# Reshaping a nanobody against KdsC

The target is the bacterial enzyme 3-deoxy-D-manno-octulosonate 8-phosphate phosphatase, KdsC.

Target sequence: MGEYNIAPRILPLKMLIVDIDGVLSDGKIIYGTGELELKNFCVKDGLGLYFLTRSGMLQLAIITGKEGEIVKKRGEELGASEIYTGYPEKMTAYDKILERYGLCDDEVAFIGDDIIDIPVMQRVGFAVAPKDAVLRTKKVAHYVTRSPAGRGAVREVAELIFAIKRADFHGIELSNVKLG

Starting nanobody, numbered sequentially rather than by an antibody scheme: EVQLQASGGGFVQPGGSLRLSCAASGYTSILFMIGWFRQAPGKEREFVSAINMPKRVVTYYADSVKGRFTISRDNSKNTVYLQMNSLRAEDTATYYCAPTNRIGDRFIPGGLGYWGQGTQVTVSS

Predicted complex (target, then binder):
Amino acid sequence: MGEYNIAPRILPLKMLIVDIDGVLSDGKIIYGTGELELKNFCVKDGLGLYFLTRSGMLQLAIITGKEGEIVKKRGEELGASEIYTGYPEKMTAYDKILERYGLCDDEVAFIGDDIIDIPVMQRVGFAVAPKDAVLRTKKVAHYVTRSPAGRGAVREVAELIFAIKRADFHGIELSNVKLG
Amino acid sequence: EVQLQASGGGFVQPGGSLRLSCAASGYTSILFMIGWFRQAPGKEREFVSAINMPKRVVTYYADSVKGRFTISRDNSKNTVYLQMNSLRAEDTATYYCAPTNRIGDRFIPGGLGYWGQGTQVTVSS
Repeated sequence: MGEYNIAPRILPLKMLIVDIDGVLSDGKIIYGTGELELKNFCVKDGLGLYFLTRSGMLQLAIITGKEGEIVKKRGEELGASEIYTGYPEKMTAYDKILERYGLCDDEVAFIGDDIIDIPVMQRVGFAVAPKDAVLRTKKVAHYVTRSPAGRGAVREVAELIFAIKRADFHGIELSNVKLG
Repeated sequence: EVQLQASGGGFVQPGGSLRLSCAASGYTSILFMIGWFRQAPGKEREFVSAINMPKRVVTYYADSVKGRFTISRDNSKNTVYLQMNSLRAEDTATYYCAPTNRIGDRFIPGGLGYWGQGTQVTVSS
């Protein structure tokens, strides 16, 4: 899919939905002894998403199959409108979000990294996979990031959305908008 | 890049009606939700009502205004309206509109508090 095919998918977007593991995080599992839980997040992703939510430009939602206080803490830091934990079958949470916010599929972007994300990715207007996502998931994506999960993938998507919407507003030819 | 301007305030007797307008200019296609907030002198700013901008209309109201206020939009004019009926003295406030996020059950104004001048609503006999 060429760069020009992405713009029609981006212009209608109102919400960005992301997973934690393998999207916001690097997808690694860190074991310790005791009750310790750790996840790695990218500061650059956080700052980009924070400005999205503060501007009122796009809403952020999180759907993850995992429970945990880290997920809720990170979602709150990012200003997520919804944080759905414990949803390995993500379609249920996706449908709840559409209903609650009056969204159609073509108004949503979704970033997924694994095969459990494919059903939602096949519905949304803009499906994205990080560079290091599994092959089956990348094959259904409209865009595969140049940055890996937990190392700028989400920031890259946020900047792409901003760039295309801003260029459209200013009447700039969208073929001249560089990606990444 | 988006500016919201509230207008339509005025003086009205208790039980009366007013219609406020929130005109959006700039790149309004990026707006997710527009909300009305109000602030009376000496009080904290409070949420009044909100409407989404996506294709299917969804509206939200503070408990204090449910049944009396109706929010609507006209996307062809990039304008959101707040129809205020059965007005009471406690509705007296400056009313502002702002880009709005919903976080949990709370409605949070965007734009770092850039509210503009707002529009005064005064309910008095």

All structures here, and all gains, losses and ties in binding, are computed rather than measured.

## Step 1: N101A and G110D

With N101A and G110D in CDR3, predicted binding falls below that of the starting design. The binder's Asn101 hydrogen-bonds to the target's Gln59 and Thr53 backbone, which alanine's side chain cannot do, while Gly110 only grazes the target's Arg54. The variant has no reliable pose, and neither replacement can be singled out.

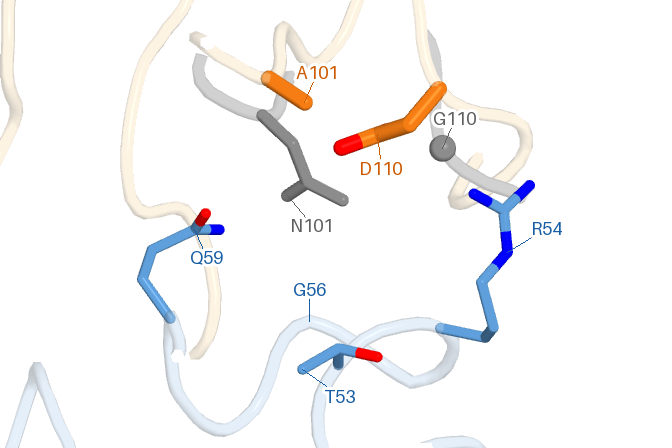
N101A and G110D near the target's Thr53, Arg54 and Gln59, with old side chains gray, new ones orange and target residues blue. In every panel, a dashed line is a polar contact in that particular model; only those that persist from model to model count as bonds in the text.

## Step 2: F32Y

In this model, F32Y in CDR1 appears to improve binding. Phe32 rests against the target's Lys14, Gln59 and Tyr101. Tyrosine keeps those contacts, reaches the target's Leu103 and hydrogen-bonds to the Tyr101 backbone. That bond probably helps outweigh a lost salt bridge between the binder's Lys55 and the target's Asp106. This variant becomes the running best.

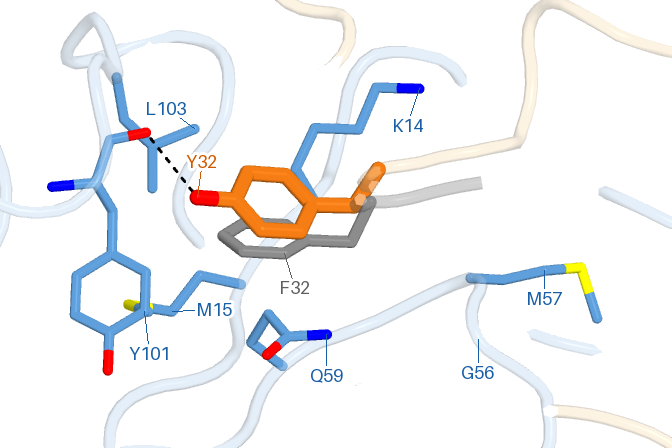
F32Y beside the target's Lys14, Gln59, Tyr101 and Leu103.

## Step 3: L31R and I103N

Built from the running best, the variant with L31R in CDR1 and I103N in CDR3 is predicted to be a far weaker binder. The binder's Leu31 makes a backbone hydrogen bond to the target's Lys14, and Ile103 leans on the target's Gly79. Both greasy side chains turn polar, but with no dependable pose the cause stays open.

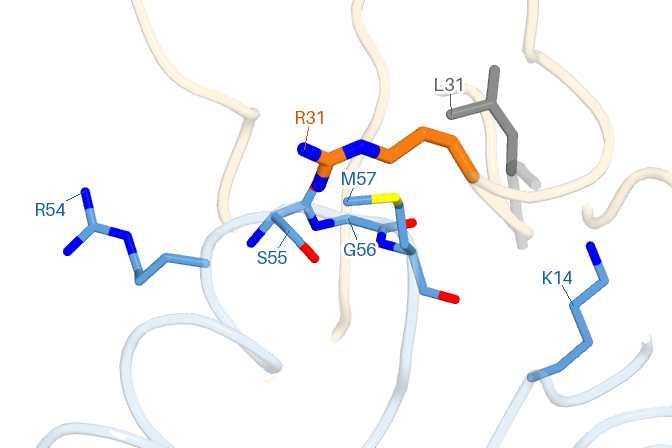
L31R laid onto the earlier design's pose, near the target's Lys14, Gly56 and Met57.

## Step 4: L31K and Y32M

L31K with Y32M sends predicted binding sharply down. The pair puts a positive charge near the target's Lys14 and removes the binder's Tyr32 ring and hydroxyl. Either could hurt, and the model cannot place the variant with confidence.

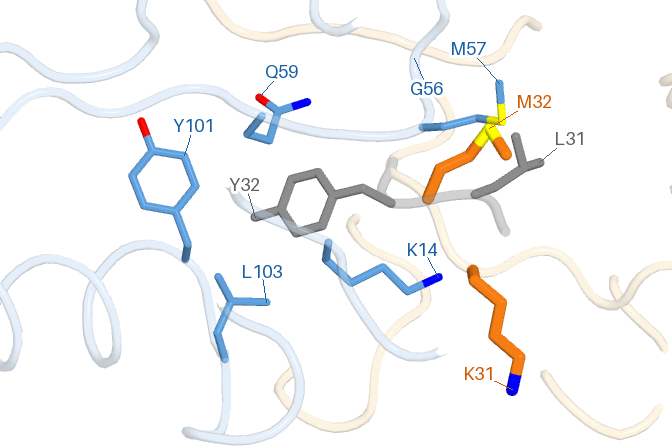
Y32M and L31K laid onto the earlier design's pose, near the target's Lys14, Gln59 and Tyr101.

## Step 5: L31R and Y32L

L31R and Y32L appear to leave the binder much worse at binding in the model. Leucine offers neither tyrosine's flat face nor its hydrogen bond to the target's Tyr101, and no trustworthy pose emerges. A positive charge at binder position 31 is a recurring suspect, though never tested alone.

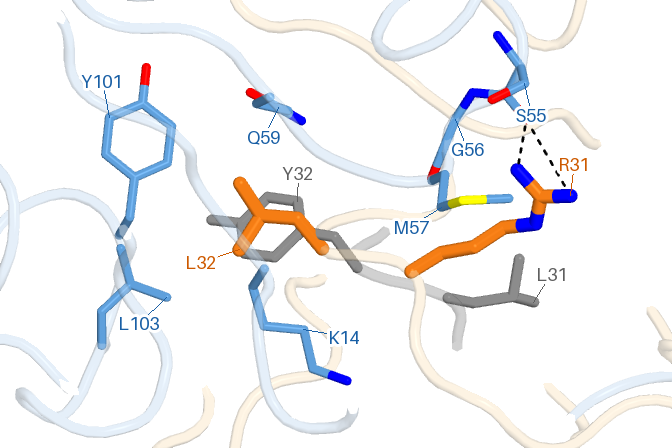
Y32L and L31R near the target's Lys14, Met57, Gln59 and Tyr101.

## Step 6: Y32F and N101L

The variant carrying Y32F and N101L is expected to bind far more weakly than the running best. Reverting to phenylalanine gives up the gains of step 2. The binder's Leu101 merely brushes the target's Thr53 and Gln59, where asparagine hydrogen-bonded to both. The drop exceeds what the reversion alone would suggest, so those bonds probably matter.

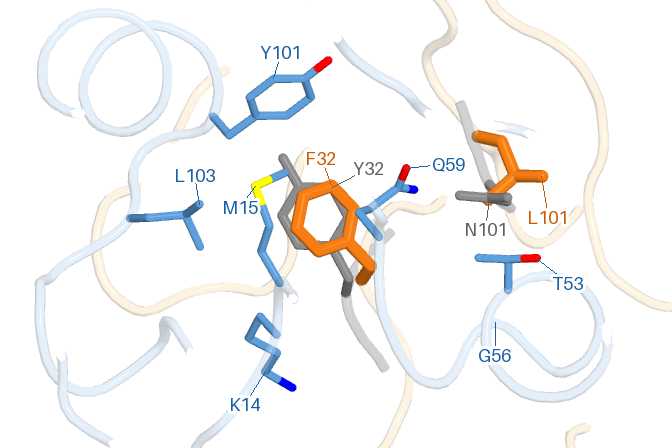
Y32F and N101L among the target's Thr53, Gln59, Tyr101 and Leu103.

## Step 7: V58K

V58K in CDR2 leaves predicted binding flat. Valine hardly reaches the target, whereas lysine forms a salt bridge with the target's Glu99, hydrogen-bonds to its backbone and lies against Gly102. The cost of stripping water from the charges and pinning a flexible side chain may cancel the benefit. Val58 stays.

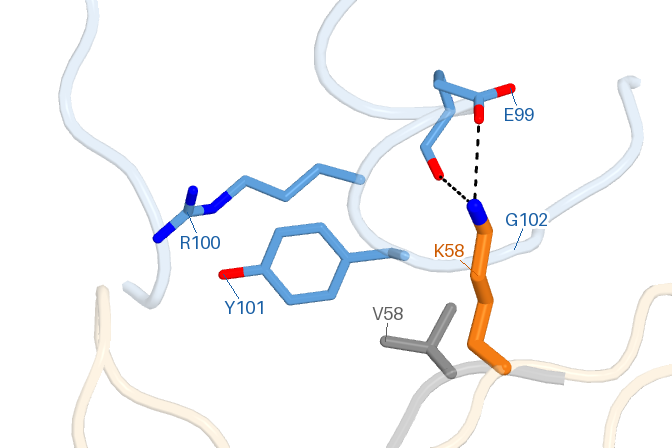
V58K beside the target's Glu99, Arg100 and Gly102.

## Step 8: Y32K

In this model, Y32K makes the binder far worse, with no reliable pose. Lysine replaces the ring and hydroxyl with a positive charge near the target's Lys14. This lone replacement shows how sensitive binder position 32 is, and suggests that losing tyrosine may also have contributed in steps 4 and 5.

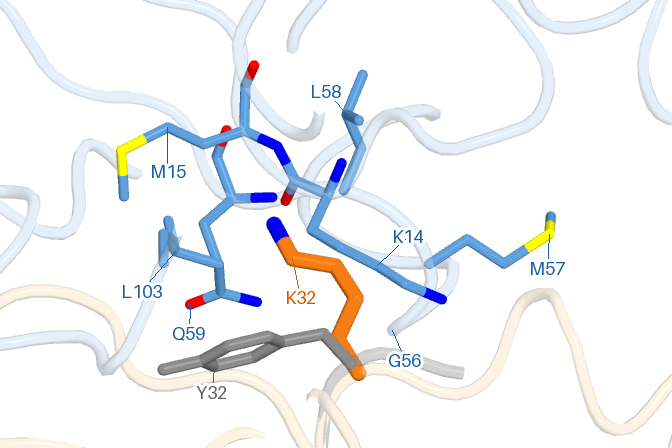
Y32K laid onto the earlier design's pose, near the target's Lys14, Gln59 and Leu103.

## Step 9: N52Q

The N52Q variant, changed in CDR2, is predicted to be much the weaker binder. The binder's Asn52 hydrogen-bonds to the backbone of the target's Tyr101. Glutamine carries the same amide one carbon farther out, yet yields no convincing pose. The site probably demands a precise length.

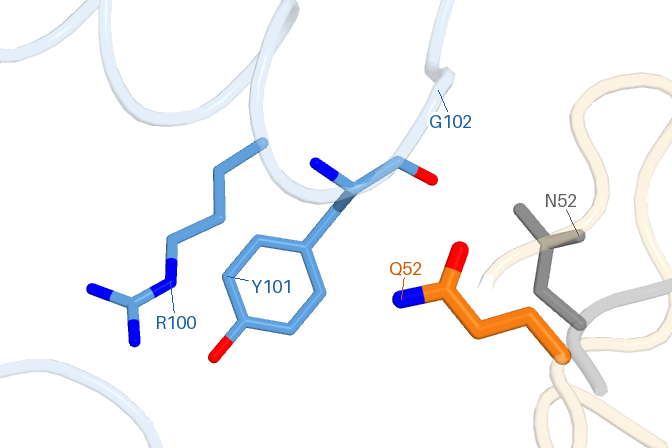
N52Q near the target's Arg100, Tyr101 and Gly102.

## Step 10: I30A

I30A in CDR1 raises predicted binding. Isoleucine presses against the target's Met57, while alanine only skims Lys14, Met57 and Lys165. The binder's Tyr27 also loses its packing against the target's Phe169. The contacts do not explain the gain, though a smaller side chain might ease crowding. Ala30 joins Tyr32 in the running best.

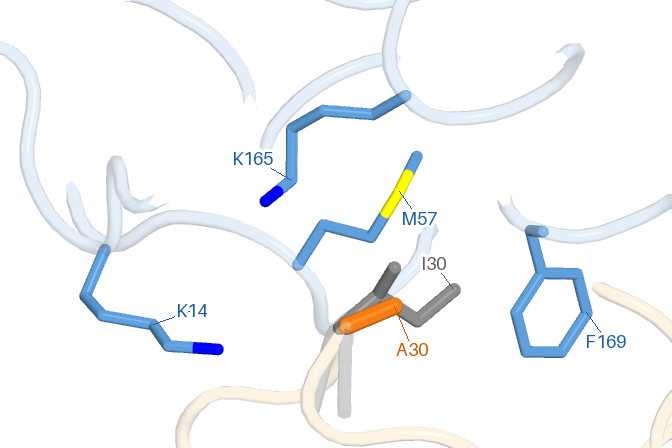
I30A near the target's Lys14, Met57, Lys165 and Phe169.

## Step 11: L31F and P54G

L31F in CDR1 and P54G in CDR2 together appear to improve modelled binding. The binder's Phe31 keeps the backbone bond to the target's Lys14 and adds packing against Gly56, Met57 and Phe169, a largely nonpolar patch suited to a ring. The binder's Gly54 gives up proline's packing against the target's Glu107.

Nearby, the binder's Tyr27 and Ala30 gain backbone bonds to the target's Phe169 and Lys165, respectively, while the binder's Arg56 loses a salt bridge to the target's Glu99. The ring is a plausible contributor, but neither replacement is tested alone. Both carry forward.

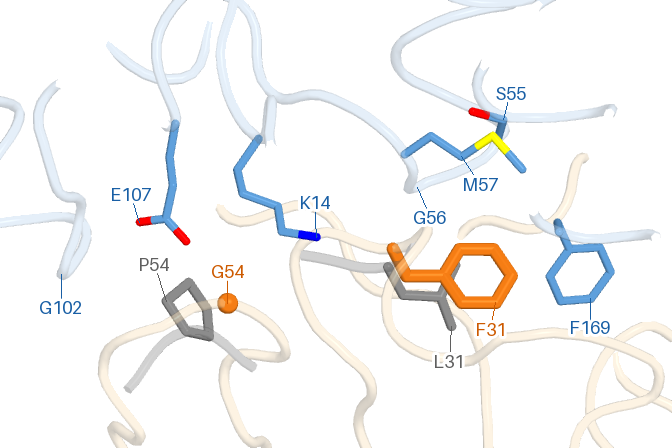
L31F and P54G with the target's Gly56, Met57, Glu107 and Phe169.

## Step 12: I103N

Built from the new running best, the I103N variant is predicted to be neither stronger nor weaker. The binder's Ile103 now rests on the target's Ser81, which asparagine touches only lightly. That packing seems dispensable, pointing toward L31R as the trouble in step 3, although the background has since changed. Ile103 stays.

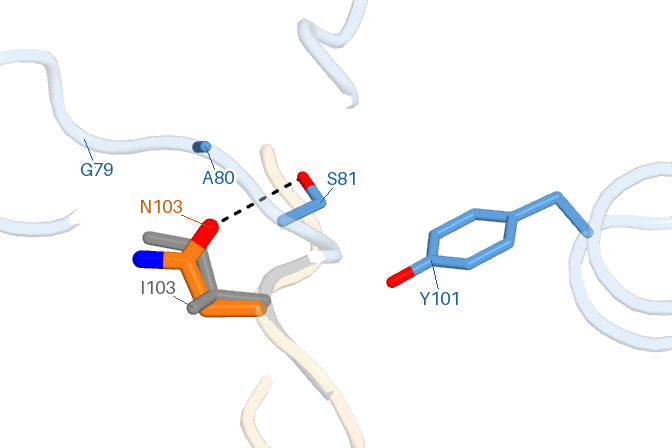
I103N beside the target's Ala80, Ser81 and Tyr101.

## Step 13: G104K and G111Q

G104K and G111Q in CDR3 leave predicted binding about level. The binder's Lys104 gains a salt bridge to the target's Glu82 but loses glycine's backbone bonds to Ser81 and Arg100. The binder's Gln111 keeps the backbone bond to the target's Arg54 and adds packing there. Gains and losses may offset, and neither replacement is kept.

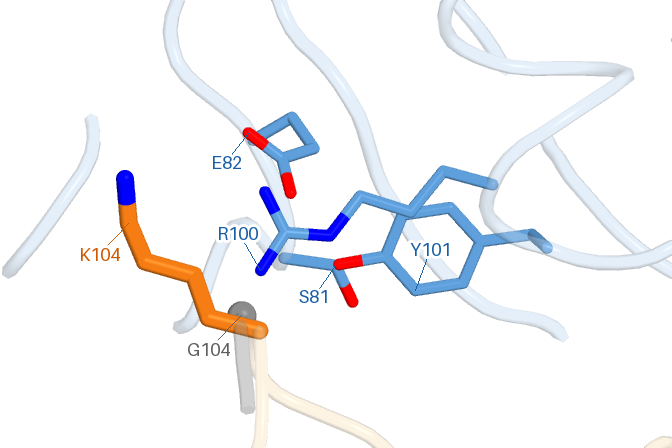
G104K near the target's Ser81, Glu82, Arg100 and Tyr101.

## Step 14: G54D

In this model, G54D leaves the binder far worse at binding. Where glycine made little contact, aspartate pushes against the target's Lys14 and Leu103 and brings a negative charge close to Glu107. The binder's Tyr32 also shifts, losing its contacts with the target's Tyr101 and Leu103. Since uncharged proline and glycine both fit here, repulsion is a likely cause.

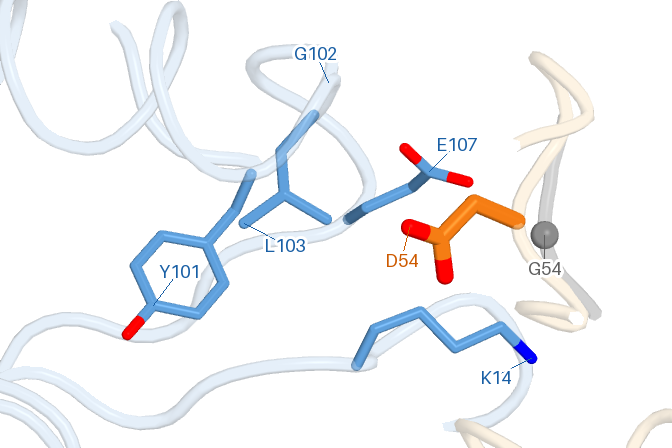
G54D among the target's Lys14, Leu103 and Glu107.

## Step 15: R102Q

The R102Q variant, changed in CDR3, is expected to bind about as well as the running best. Glutamine keeps the backbone bonds to the target's Gln59 and Ser81 and the packing on Tyr101. It removes a like-charge pairing with the target's Arg100, but also a hydrogen bond to that residue's backbone, and the binder's Phe31 and Tyr32 lose some packing. These effects may balance. Arg102 stays.

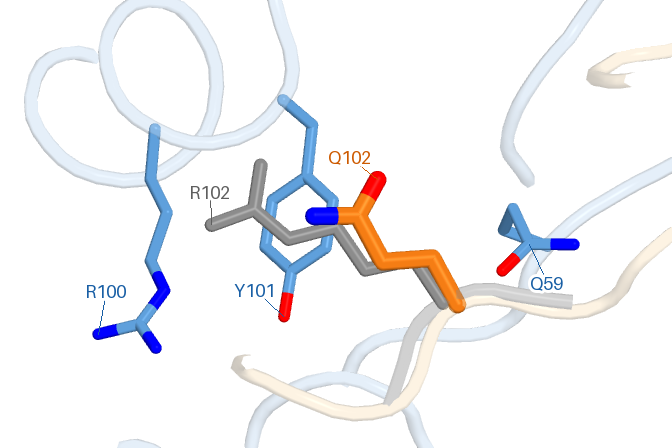
R102Q beside the target's Gln59, Arg100 and Tyr101.

## What KdsC wants from a binder

The best design overall comes from step 11 and carries I30A, L31F, F32Y and P54G. Its interface is confidently modelled, and its predicted binding is far better than the start's.

Final sequence: EVQLQASGGGFVQPGGSLRLSCAASGYTSAFYMIGWFRQAPGKEREFVSAINMGKRVVTYYADSVKGRFTISRDNSKNTVYLQMNSLRAEDTATYYCAPTNRIGDRFIPGGLGYWGQGTQVTVSS

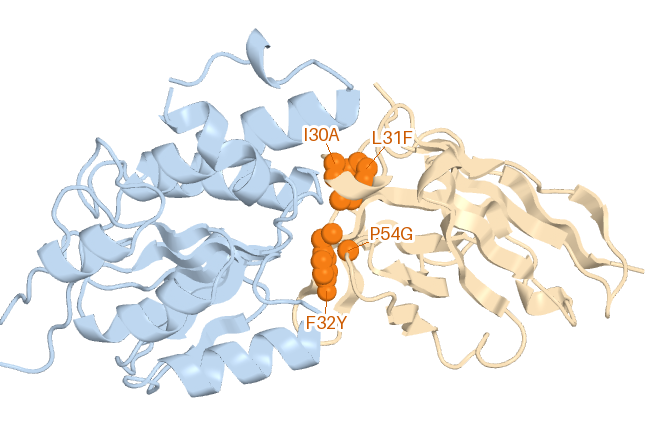
The final complex, with the target pale blue, the binder pale orange and the side chains that differ from the start as orange spheres.

In the binder's CDR1, the predictions favor tyrosine at 32, packed among the target's Lys14, Gln59, Tyr101 and Leu103 and bonded to the Tyr101 backbone. They prefer alanine to isoleucine at 30. They also favor phenylalanine at 31, against the target's Met57 and Phe169, at least when paired with glycine at binder position 54.

Elsewhere they favor keeping the binder's short amides: Asn52 for the target's Tyr101 backbone and, less cleanly tested, Asn101 for Thr53 and Gln59. Binder positions 58, 102, 103, 104 and 111 tolerate the replacements tried, but new salt bridges from 58 and 104 bring no net predicted gain.

The predictions argue against losing the ring at binder position 32, lengthening 52, putting an acid at 54 and, probably, placing a positive charge at 31.